How can a nanobody grip a surface where greasy side chains sit among charged and polar groups? The site considered here, on a glutaredoxin-related protein, is built from loops and parts of helices. A binder must cover its nonpolar patches without stranding polar atoms that would otherwise bond to water.

Target sequence: MYFTVFGKENCPYCVRAKELLQSKMAEFTYKDVLEDEVFFMQMNAWVKDATGRPASTVPQIFLDDRYIGGYTDLAAHFESEKEIVKPDDLDIGEL

Starting nanobody (VHH): QVQLVESGGGLVQPGRSLRLSCAASGYPGFALYMAWYRQAPGKQRELVASINGLGLTNYADSVKGRFTISRDNGKNTVYLQMNSLKPEDTAVYYCNVYDPDYWGQGTQVTVSS

This is the structural model for those sequences.
């Protein structure tokens, strides 16, 4: 599993997305779309393929080739992964 | 929640200048596109100027050479410098973050003798 974060400098939600991924020990790459026009165009192509429209904001986050969305969607992604536990009815390790 | 707050409008004489400001707050991310629209009484809302995160601008023909759009890339804030104002520039001016579902109250610009 490998995340791709399209973002920029001086972007609080971009920083929060990186910090969240780091806190989960997730592997990711960060692509600054305002320092490299190729990344800006790549982000728009990927988001348009996933949603039918180009990106309107950063961050834009992918897990491998799956579109996650922005920071709030990334946070929700990790919350949904916490919900699946199959214990022997002693679910004390669920978060 | 997303809020768009326009300011800087007023009543001015033809040939004068105004500078409009707009801040978008509560938006979960950096807006890659910001724009100014205007709507005069009895007319449809029209695009005046747009700017993206790379600083690329676009202008309506009626304002080219007179109006300048700019933005603060450190926050979701956009400006419109309006020079050489004409009576036909009279309108309510709105900013937008390329999202047709979110409009502020706008700021009134009136150009008359």
């Amino acid at each position: 599993m490998y995340f791709t974060v399209f973002g920029k400098e001086n972007c609080p939600y971009c920083v929060r997305a990186k910090e969240l991924l780091q806190s989960k020990m997730a592997e990711f790459t960060y692509k600054d779309v305002l320092e490299d026009e190729v990344f800006f165009m790549q982000m728009n192509a990927w988001v348009k393929d996933a949603t039918g429209r180009p990106a309107s904001t950063v961050p834009q986050i992918f897990l491998d080739d799956r579109y996650i969305g922005g920071y709030t969607d990334l946070a929700a992604h990790f919350e949904s992964e916490k919900e699946i536990v199959k214990p022997d009815d002693l679910d004390i390790g669920e978060l | 929640q997303v809020q768009l707050v326009e300011s800087g409008g007023g009543l001015v004489q033809p040939g004068r200048s105004l500078r409009l400001s707009c801040a978008a707050s509560g938006y979960p991310g950096f807006a890659l596109y910001m724009a100014w629209y205007r709507q005069a009484p009895g007319k449809q809302r029209e695009l005046v100027a747009s700017i993206n995160g790379l600083g690329l601008t676009n202008y309506a023909d009626s304002v080219k050479g007179r109006f300048t759009i700019s933005r603060d890339n450190g926050k979701n804030t956009v400006y419109l410098q309006m020079n050489s104002l004409k009576p036909e520039d009279t309108a309510v001016y709105y900013c937008n973050v390329y999202d047709p579902d979110y409009w502020g109250q706008g700021t009134q610009v009136t150009v008359s003798s």

The structures and binding effects described are all computed estimates, and experiments would be needed to confirm them. Residues are numbered sequentially along each chain, not by an antibody scheme. Each trial modifies the current lead and is compared with it. At first the lead is the starting nanobody, which cannot be placed reliably on the target.

## Trial 1: position 32

Q: What does L32M do in the binder's CDR1 loop?

A: It is predicted to be deleterious. Methionine keeps the hydrophobic character of leucine in a more flexible, unbranched chain. Neither version has a dependable binding position, so contacts cannot explain the difference. The starting design remains the lead.

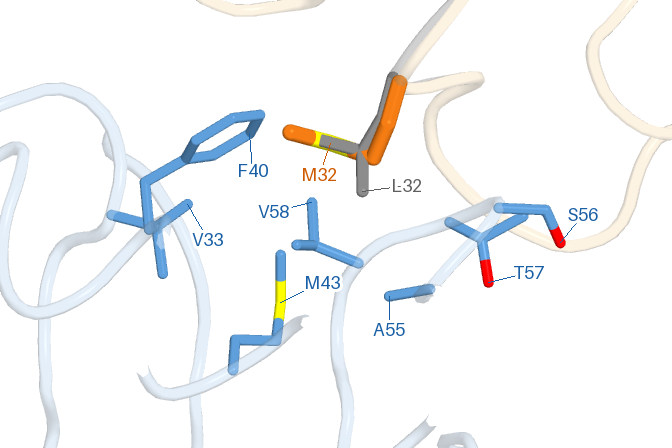
L32M near target Phe40, Met43 and Ala55 to Val58, with the old side chain gray, the new one orange and target residues blue. Dashes in these pictures mark polar contacts in a single prediction; the discussion ignores those that don't recur across predictions.

## Trial 2: positions 29 and 32

Q: How does the CDR1 pair G29D+L32M fare?

A: It is a poorer predicted binder. Aspartate adds charge and restricts the backbone where glycine allows freedom, but the placement stays uncertain and L32M is already unfavorable alone. The pair is dropped.

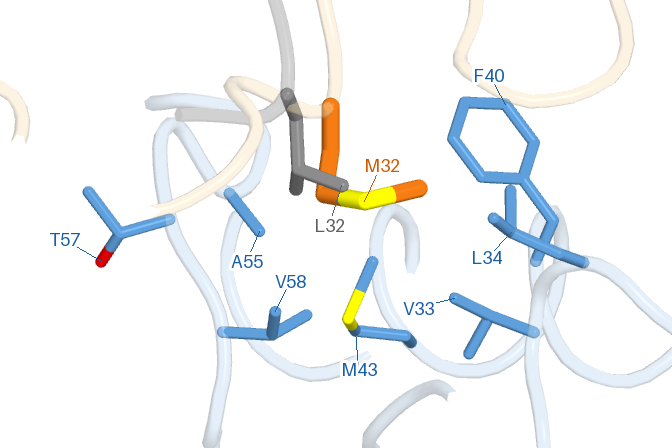
L32M shown with target Val33, Leu34, Phe40 and Met43.

## Trial 3: position 32

Q: What if L32D puts a charge in place of leucine?

A: The variant is predicted to bind worse. A carboxylate is costly to bury, though without a trustworthy complex there is no telling whether that matters here. Leu32 stays.

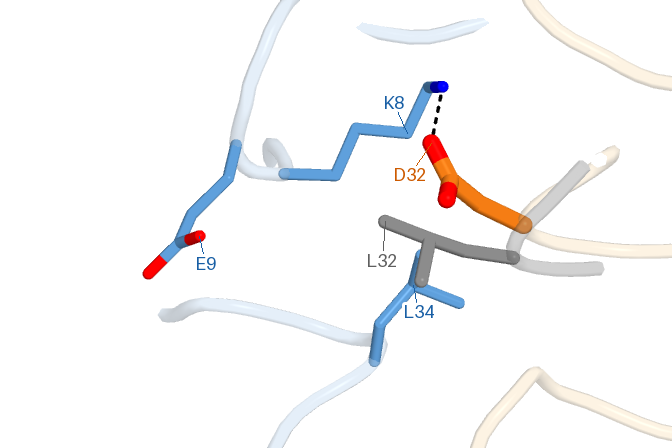
L32D beside target Lys8, Glu9 and Leu34, with the old binder laid onto the new pose.

## Trial 4: positions 28 and 30

Q: What follows from P28E+F30Y in CDR1?

A: The pair is predicted to be highly beneficial and becomes the current lead. A defined interface now appears. Binder Glu28 hydrogen-bonds to Thr72 in a target helix. Binder Tyr30 rests against target Lys8 and Val58, and its backbone bonds to that of Val58.

Removing proline frees the loop, glutamate supplies a hydrogen-bond acceptor, and tyrosine adds a polar tip to the ring. Any of these could help, and the trial does not separate them.

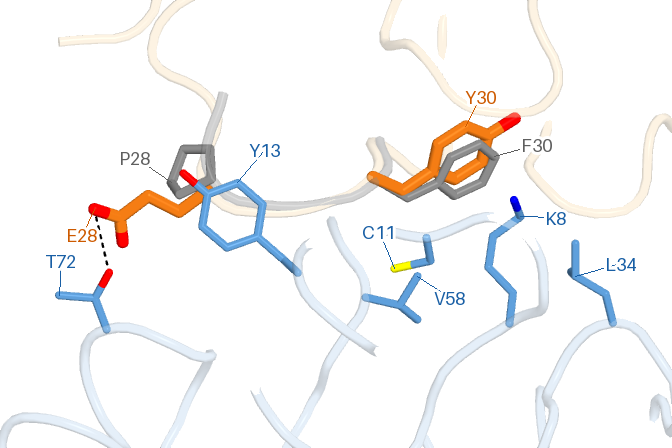
P28E+F30Y among target Lys8, Tyr13, Val58 and Thr72.

## Trial 5: positions 28 and 32

Q: How does CDR1 respond to E28R+L32P?

A: This is predicted to be severely damaging, and the lead stands. In the lead, binder Leu32 nestles against target Phe40, Met43 and the Ala55 to Val58 loop, making a backbone hydrogen bond with Ser56. Proline has no backbone NH to offer, while arginine reverses the charge of the residue that bonds to target Thr72. Either could explain why the variant has no reliable placement.

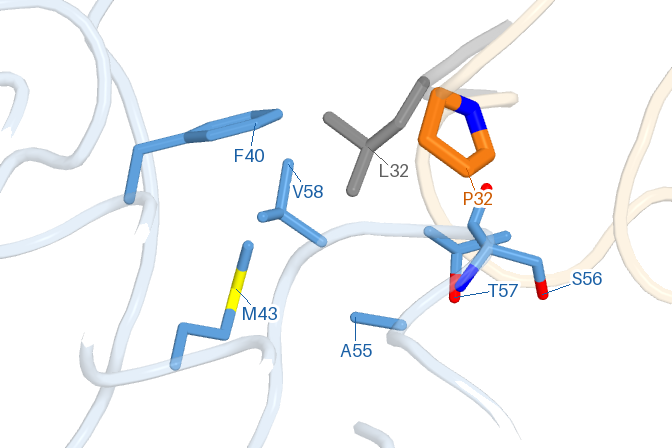
L32P with target Phe40, Met43 and Ala55 to Val58, the variant laid onto the earlier design's pose.

## Trial 6: positions 27 and 32

Q: What is the effect of Y27K+L32I, also in CDR1?

A: The result is a much poorer predicted binder, with no credible docking, and is discarded. Lysine replaces a ring that leans on target Thr57. Isoleucine matches leucine in size but branches next to the backbone, which may suit the space beside target Met43 and Ser56 less well. The blame cannot be divided.

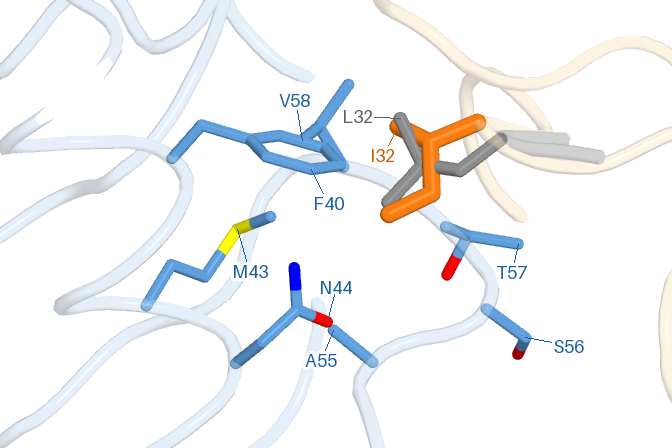
L32I near target Phe40, Met43, Ser56 and Val58.

## Trial 7: position 31

Q: What happens with A31V in CDR1?

A: Valine is predicted to be advantageous and joins the current lead. Like alanine, it only grazes target Ser56 and Thr57. Elsewhere, binder Tyr27 loses touch with target Thr57, and binder Leu32 with target Phe40. These contacts do not explain the gain, although the substitution is isolated and can take the credit.

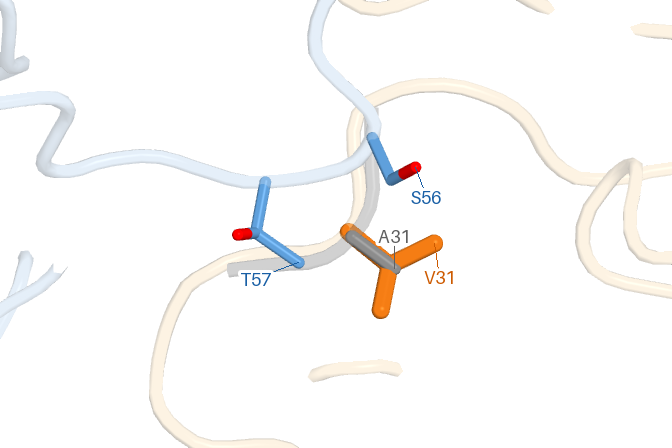
A31V next to target Ser56 and Thr57.

## Trial 8: positions 28 and 29

Q: How do the CDR1 neighbors E28D+G29N perform?

A: They are predicted to be strongly deleterious and are not kept. In the lead, binder Glu28 lies along target Tyr13 while bonding to Thr72, and binder Gly29 skims target Tyr13 and Thr57 to Pro59. The variant has no secure position. Aspartate may be too short to reach Thr72, or asparagine may crowd a spot suited to glycine.

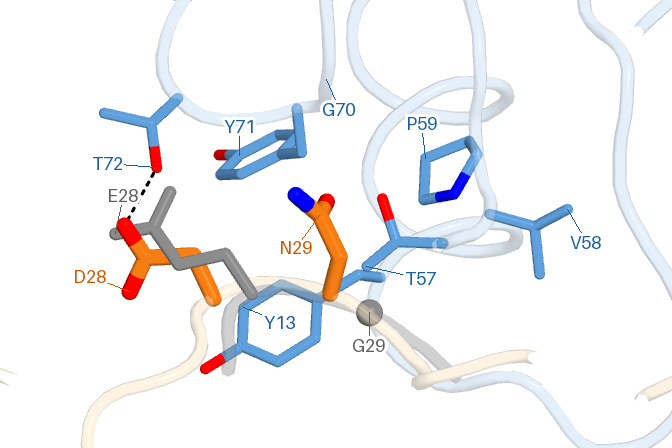
E28D+G29N with target Tyr13, Thr57 to Pro59 and Thr72.

## Trial 9: positions 31 and 54

Q: What comes of V31P+L54R, spanning CDR1 and CDR2?

A: The design is predicted to bind far worse, leaving the lead in place. Binder Arg54 keeps leucine's contacts with target Leu34, Glu37 and Phe40 and adds hydrogen bonds to the backbone of Val33 and Leu34. Binder Pro31 still just brushes target Ser56 and Thr57, and binder Tyr27 regains Thr57.

Extra contacts therefore do not guarantee a better prediction. Proline may strain CDR1, or arginine may pay too much for shedding water beside a greasy patch.

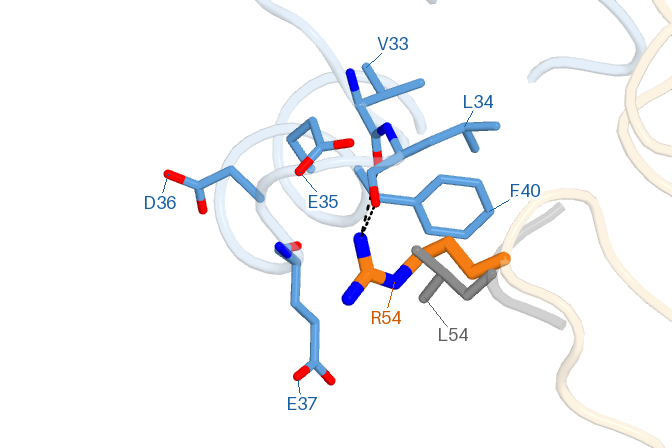
L54R against target Val33, Leu34, Glu37 and Phe40.

## Trial 10: position 54

Q: How does an aromatic ring fare in CDR2, with L54Y?

A: It is predicted to be deleterious, so Leu54 stays. Binder Tyr54 keeps the contact with target Leu34 but gives up those with Glu37 and Phe40. The compact, branched leucine probably fits between this loop and helix better than a long, flat side chain.

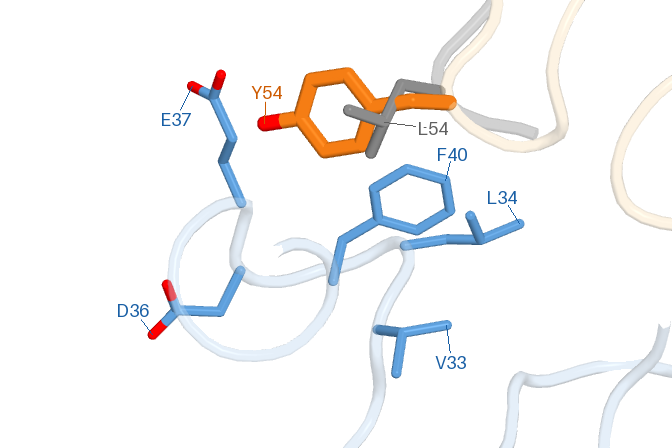
L54Y near target Leu34, Glu37 and Phe40.

## Trial 11: position 32

Q: What does L32H change in CDR1?

A: Histidine is predicted to be very damaging and is rejected. Leucine's fit against target Met43 and Ala55 to Val58, with its backbone bond to Ser56, gives way to an uncertain placement. As the only substitution, histidine accounts for the loss. Its rigid, polar ring probably suits this largely nonpolar recess badly.

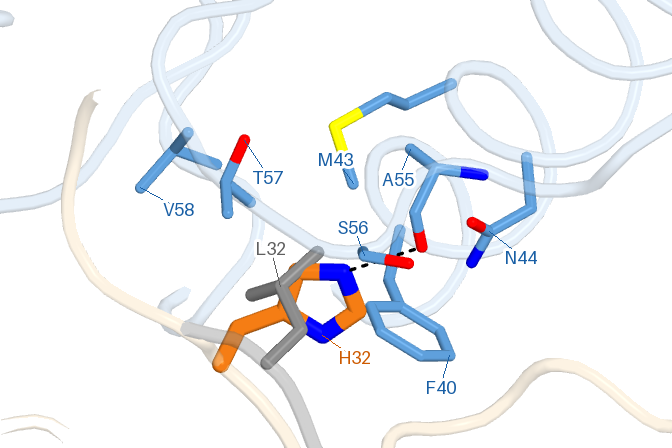
L32H among target Phe40, Met43 and Ala55 to Val58.

## Trial 12: positions 29 and 30

Q: Where does G29S+Y30F take CDR1?

A: It yields a far poorer predicted binder, and the lead is unchanged. Serine adds a side chain close to the target's Thr57 to Pro59 loop, while phenylalanine removes the hydroxyl from the ring lying against target Lys8. No dependable complex remains. Phe30 also occurs in the poorly placed starting design, which hints that the hydroxyl matters, but serine could equally be responsible.

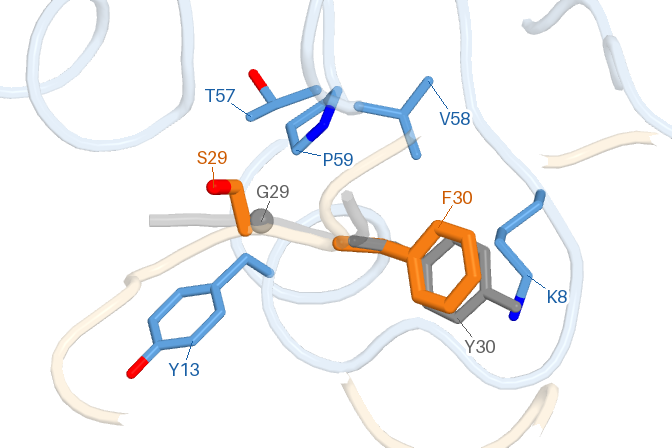
G29S+Y30F with target Lys8, Tyr13 and Thr57 to Pro59.

## Trial 13: positions 30 and 31

Q: What is the outcome of Y30D+V31I in CDR1?

A: The pair is predicted to bind much worse and is set aside. Binder Asp30 forms a salt bridge with target Lys8, touches Cys11 and keeps the backbone bond to Val58. Binder Asp99 gains a salt bridge with target Arg53, while Ile31, like valine, hardly meets target Ser56 and Thr57.

However, binder Leu32 loses its packing against target Ala55 and Ser56, and framework Asn73 loses its backbone hydrogen bond to target Lys8. Exposed salt bridges, weakened by water, may not repay those losses.

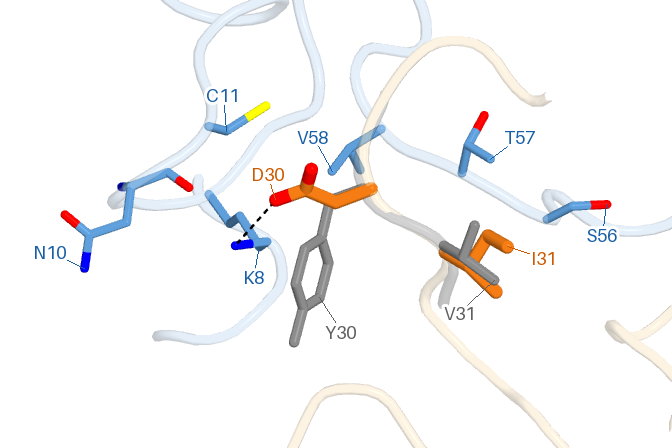
Y30D+V31I beside target Lys8, Cys11 and Ser56 to Val58.

## Trial 14: positions 31 and 53

Q: What does V31L+G53A do across CDR1 and CDR2?

A: It gives a better predicted binder, which becomes the current lead. Binder Leu31 settles against target Thr57, which valine only grazes. Binder Ala53, like glycine, sits at the fringe of target Leu34 and Phe40. Leucine's longer reach is a plausible reason for the gain, but alanine might also steady CDR2, and neither is tested alone.

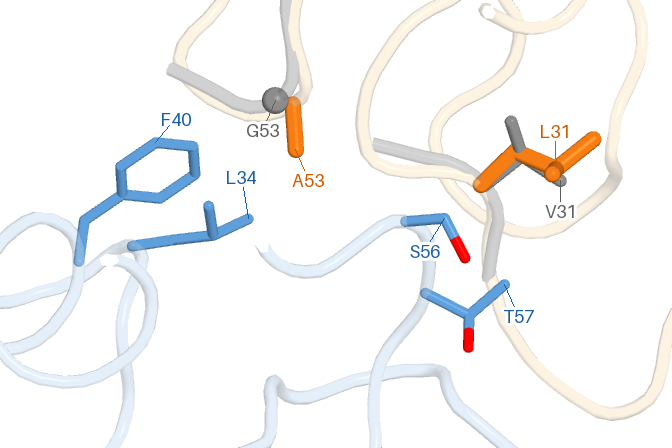
V31L+G53A with target Leu34, Phe40, Ser56 and Thr57.

## Trial 15: positions 32 and 54

Q: How does replacing a leucine in each loop, L32I+L54H, turn out?

A: It is predicted to be highly deleterious, and both leucines stay. Binder Ile32 keeps the backbone bond to target Ser56 and picks up Phe40, but loses Met43 and Val58. Binder His54 retains target Leu34 and Phe40 and adds a hydrogen bond to the backbone of Val33. Altered packing at 32 or added polarity at 54 could be the cost. As with arginine, a new hydrogen bond from 54 does not rescue the pair.

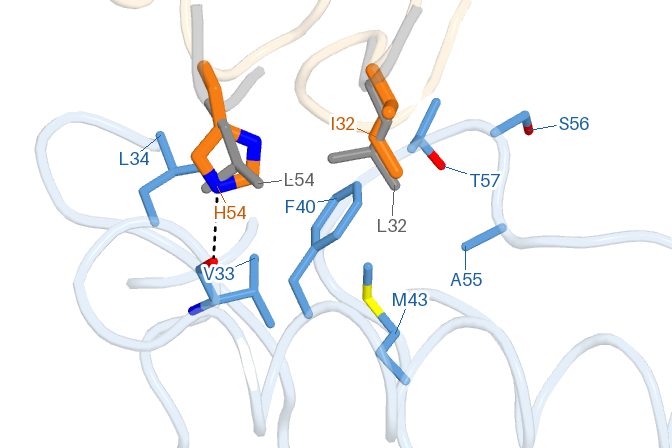
L32I+L54H among target Val33, Leu34, Phe40, Met43 and Ser56.

## Trial 16: positions 28 and 32

Q: What results from a pair of histidines in CDR1, E28H+L32H?

A: The variant is predicted to bind far worse and is not adopted. It has no convincing placement to preserve binder Glu28's contacts with target Tyr13 and Thr72, or Leu32's with target Met43 and the Ser56 loop. L32H alone is already very damaging in the predictions, so little can be inferred about His28.

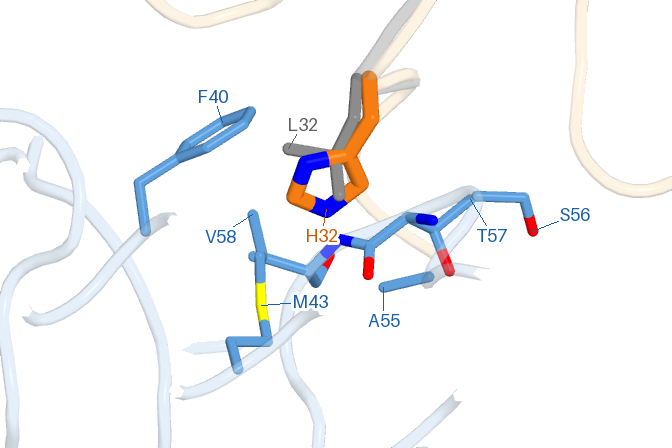
L32H with target Phe40, Met43 and Ala55 to Val58, the variant laid onto the earlier design's pose.

## Trial 17: positions 30 and 53

Q: How does Y30Q+A53W affect the two loops?

A: It is predicted to be severely damaging, so the lead holds. Glutamine removes the ring that meets target Lys8, and tryptophan brings great bulk where alanine lightly brushes target Leu34 and Phe40. Lost packing or crowding could each explain why the binder can no longer be positioned reliably.

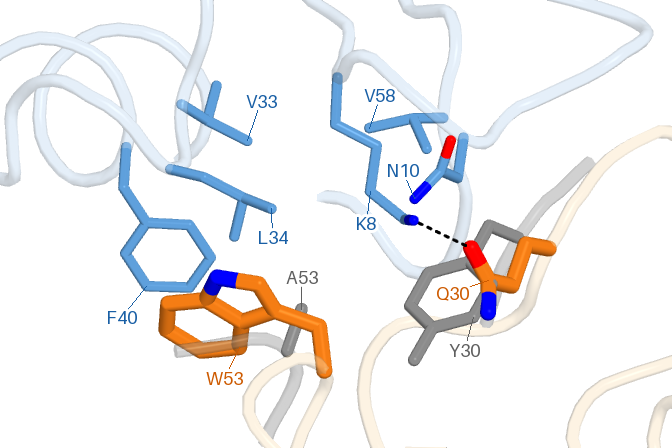
Y30Q+A53W near target Lys8, Leu34, Phe40 and Val58.

## What this target asks of a binder

The best design is the lead from trial 14, carrying P28E+F30Y+A31L+G53A relative to the start. It is predicted to bind far better than the starting nanobody, with moderate confidence in its modelled interface.

Final sequence: QVQLVESGGGLVQPGRSLRLSCAASGYEGYLLYMAWYRQAPGKQRELVASINALGLTNYADSVKGRFTISRDNGKNTVYLQMNSLKPEDTAVYYCNVYDPDYWGQGTQVTVSS

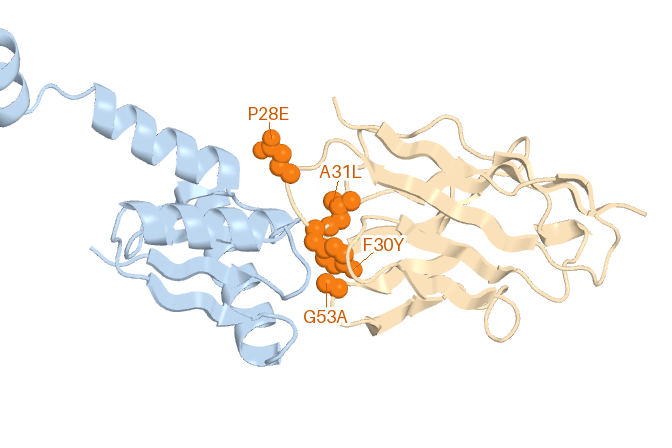
The whole final complex, with the target pale blue, the binder pale orange and side chains that differ from the start as orange spheres.

The predictions favor an interface carried mainly by CDR1, whose backbone bonds to target Ser56 and Val58. They favor glutamate at binder position 28, reaching target Tyr13 and Thr72, and tyrosine at 30 against target Lys8, which framework Asn73 also engages. Leucine is preferred at 31 against target Thr57, at 32 against Met43 and the Ala55 to Val58 loop, and at 54 in CDR2 against Leu34 and Phe40. Glycine at 29 and a small residue at 53 look safest, though the evidence at 28, 29, 30 and 53 comes only from paired substitutions.

The predictions most clearly disfavor histidine at 32 and tyrosine at 54. Proline at 31 or 32, and even isoleucine at 32, appear only in poorer designs. Above all, the predictions argue against trading well-fitted nonpolar side chains for extra hydrogen bonds or salt bridges.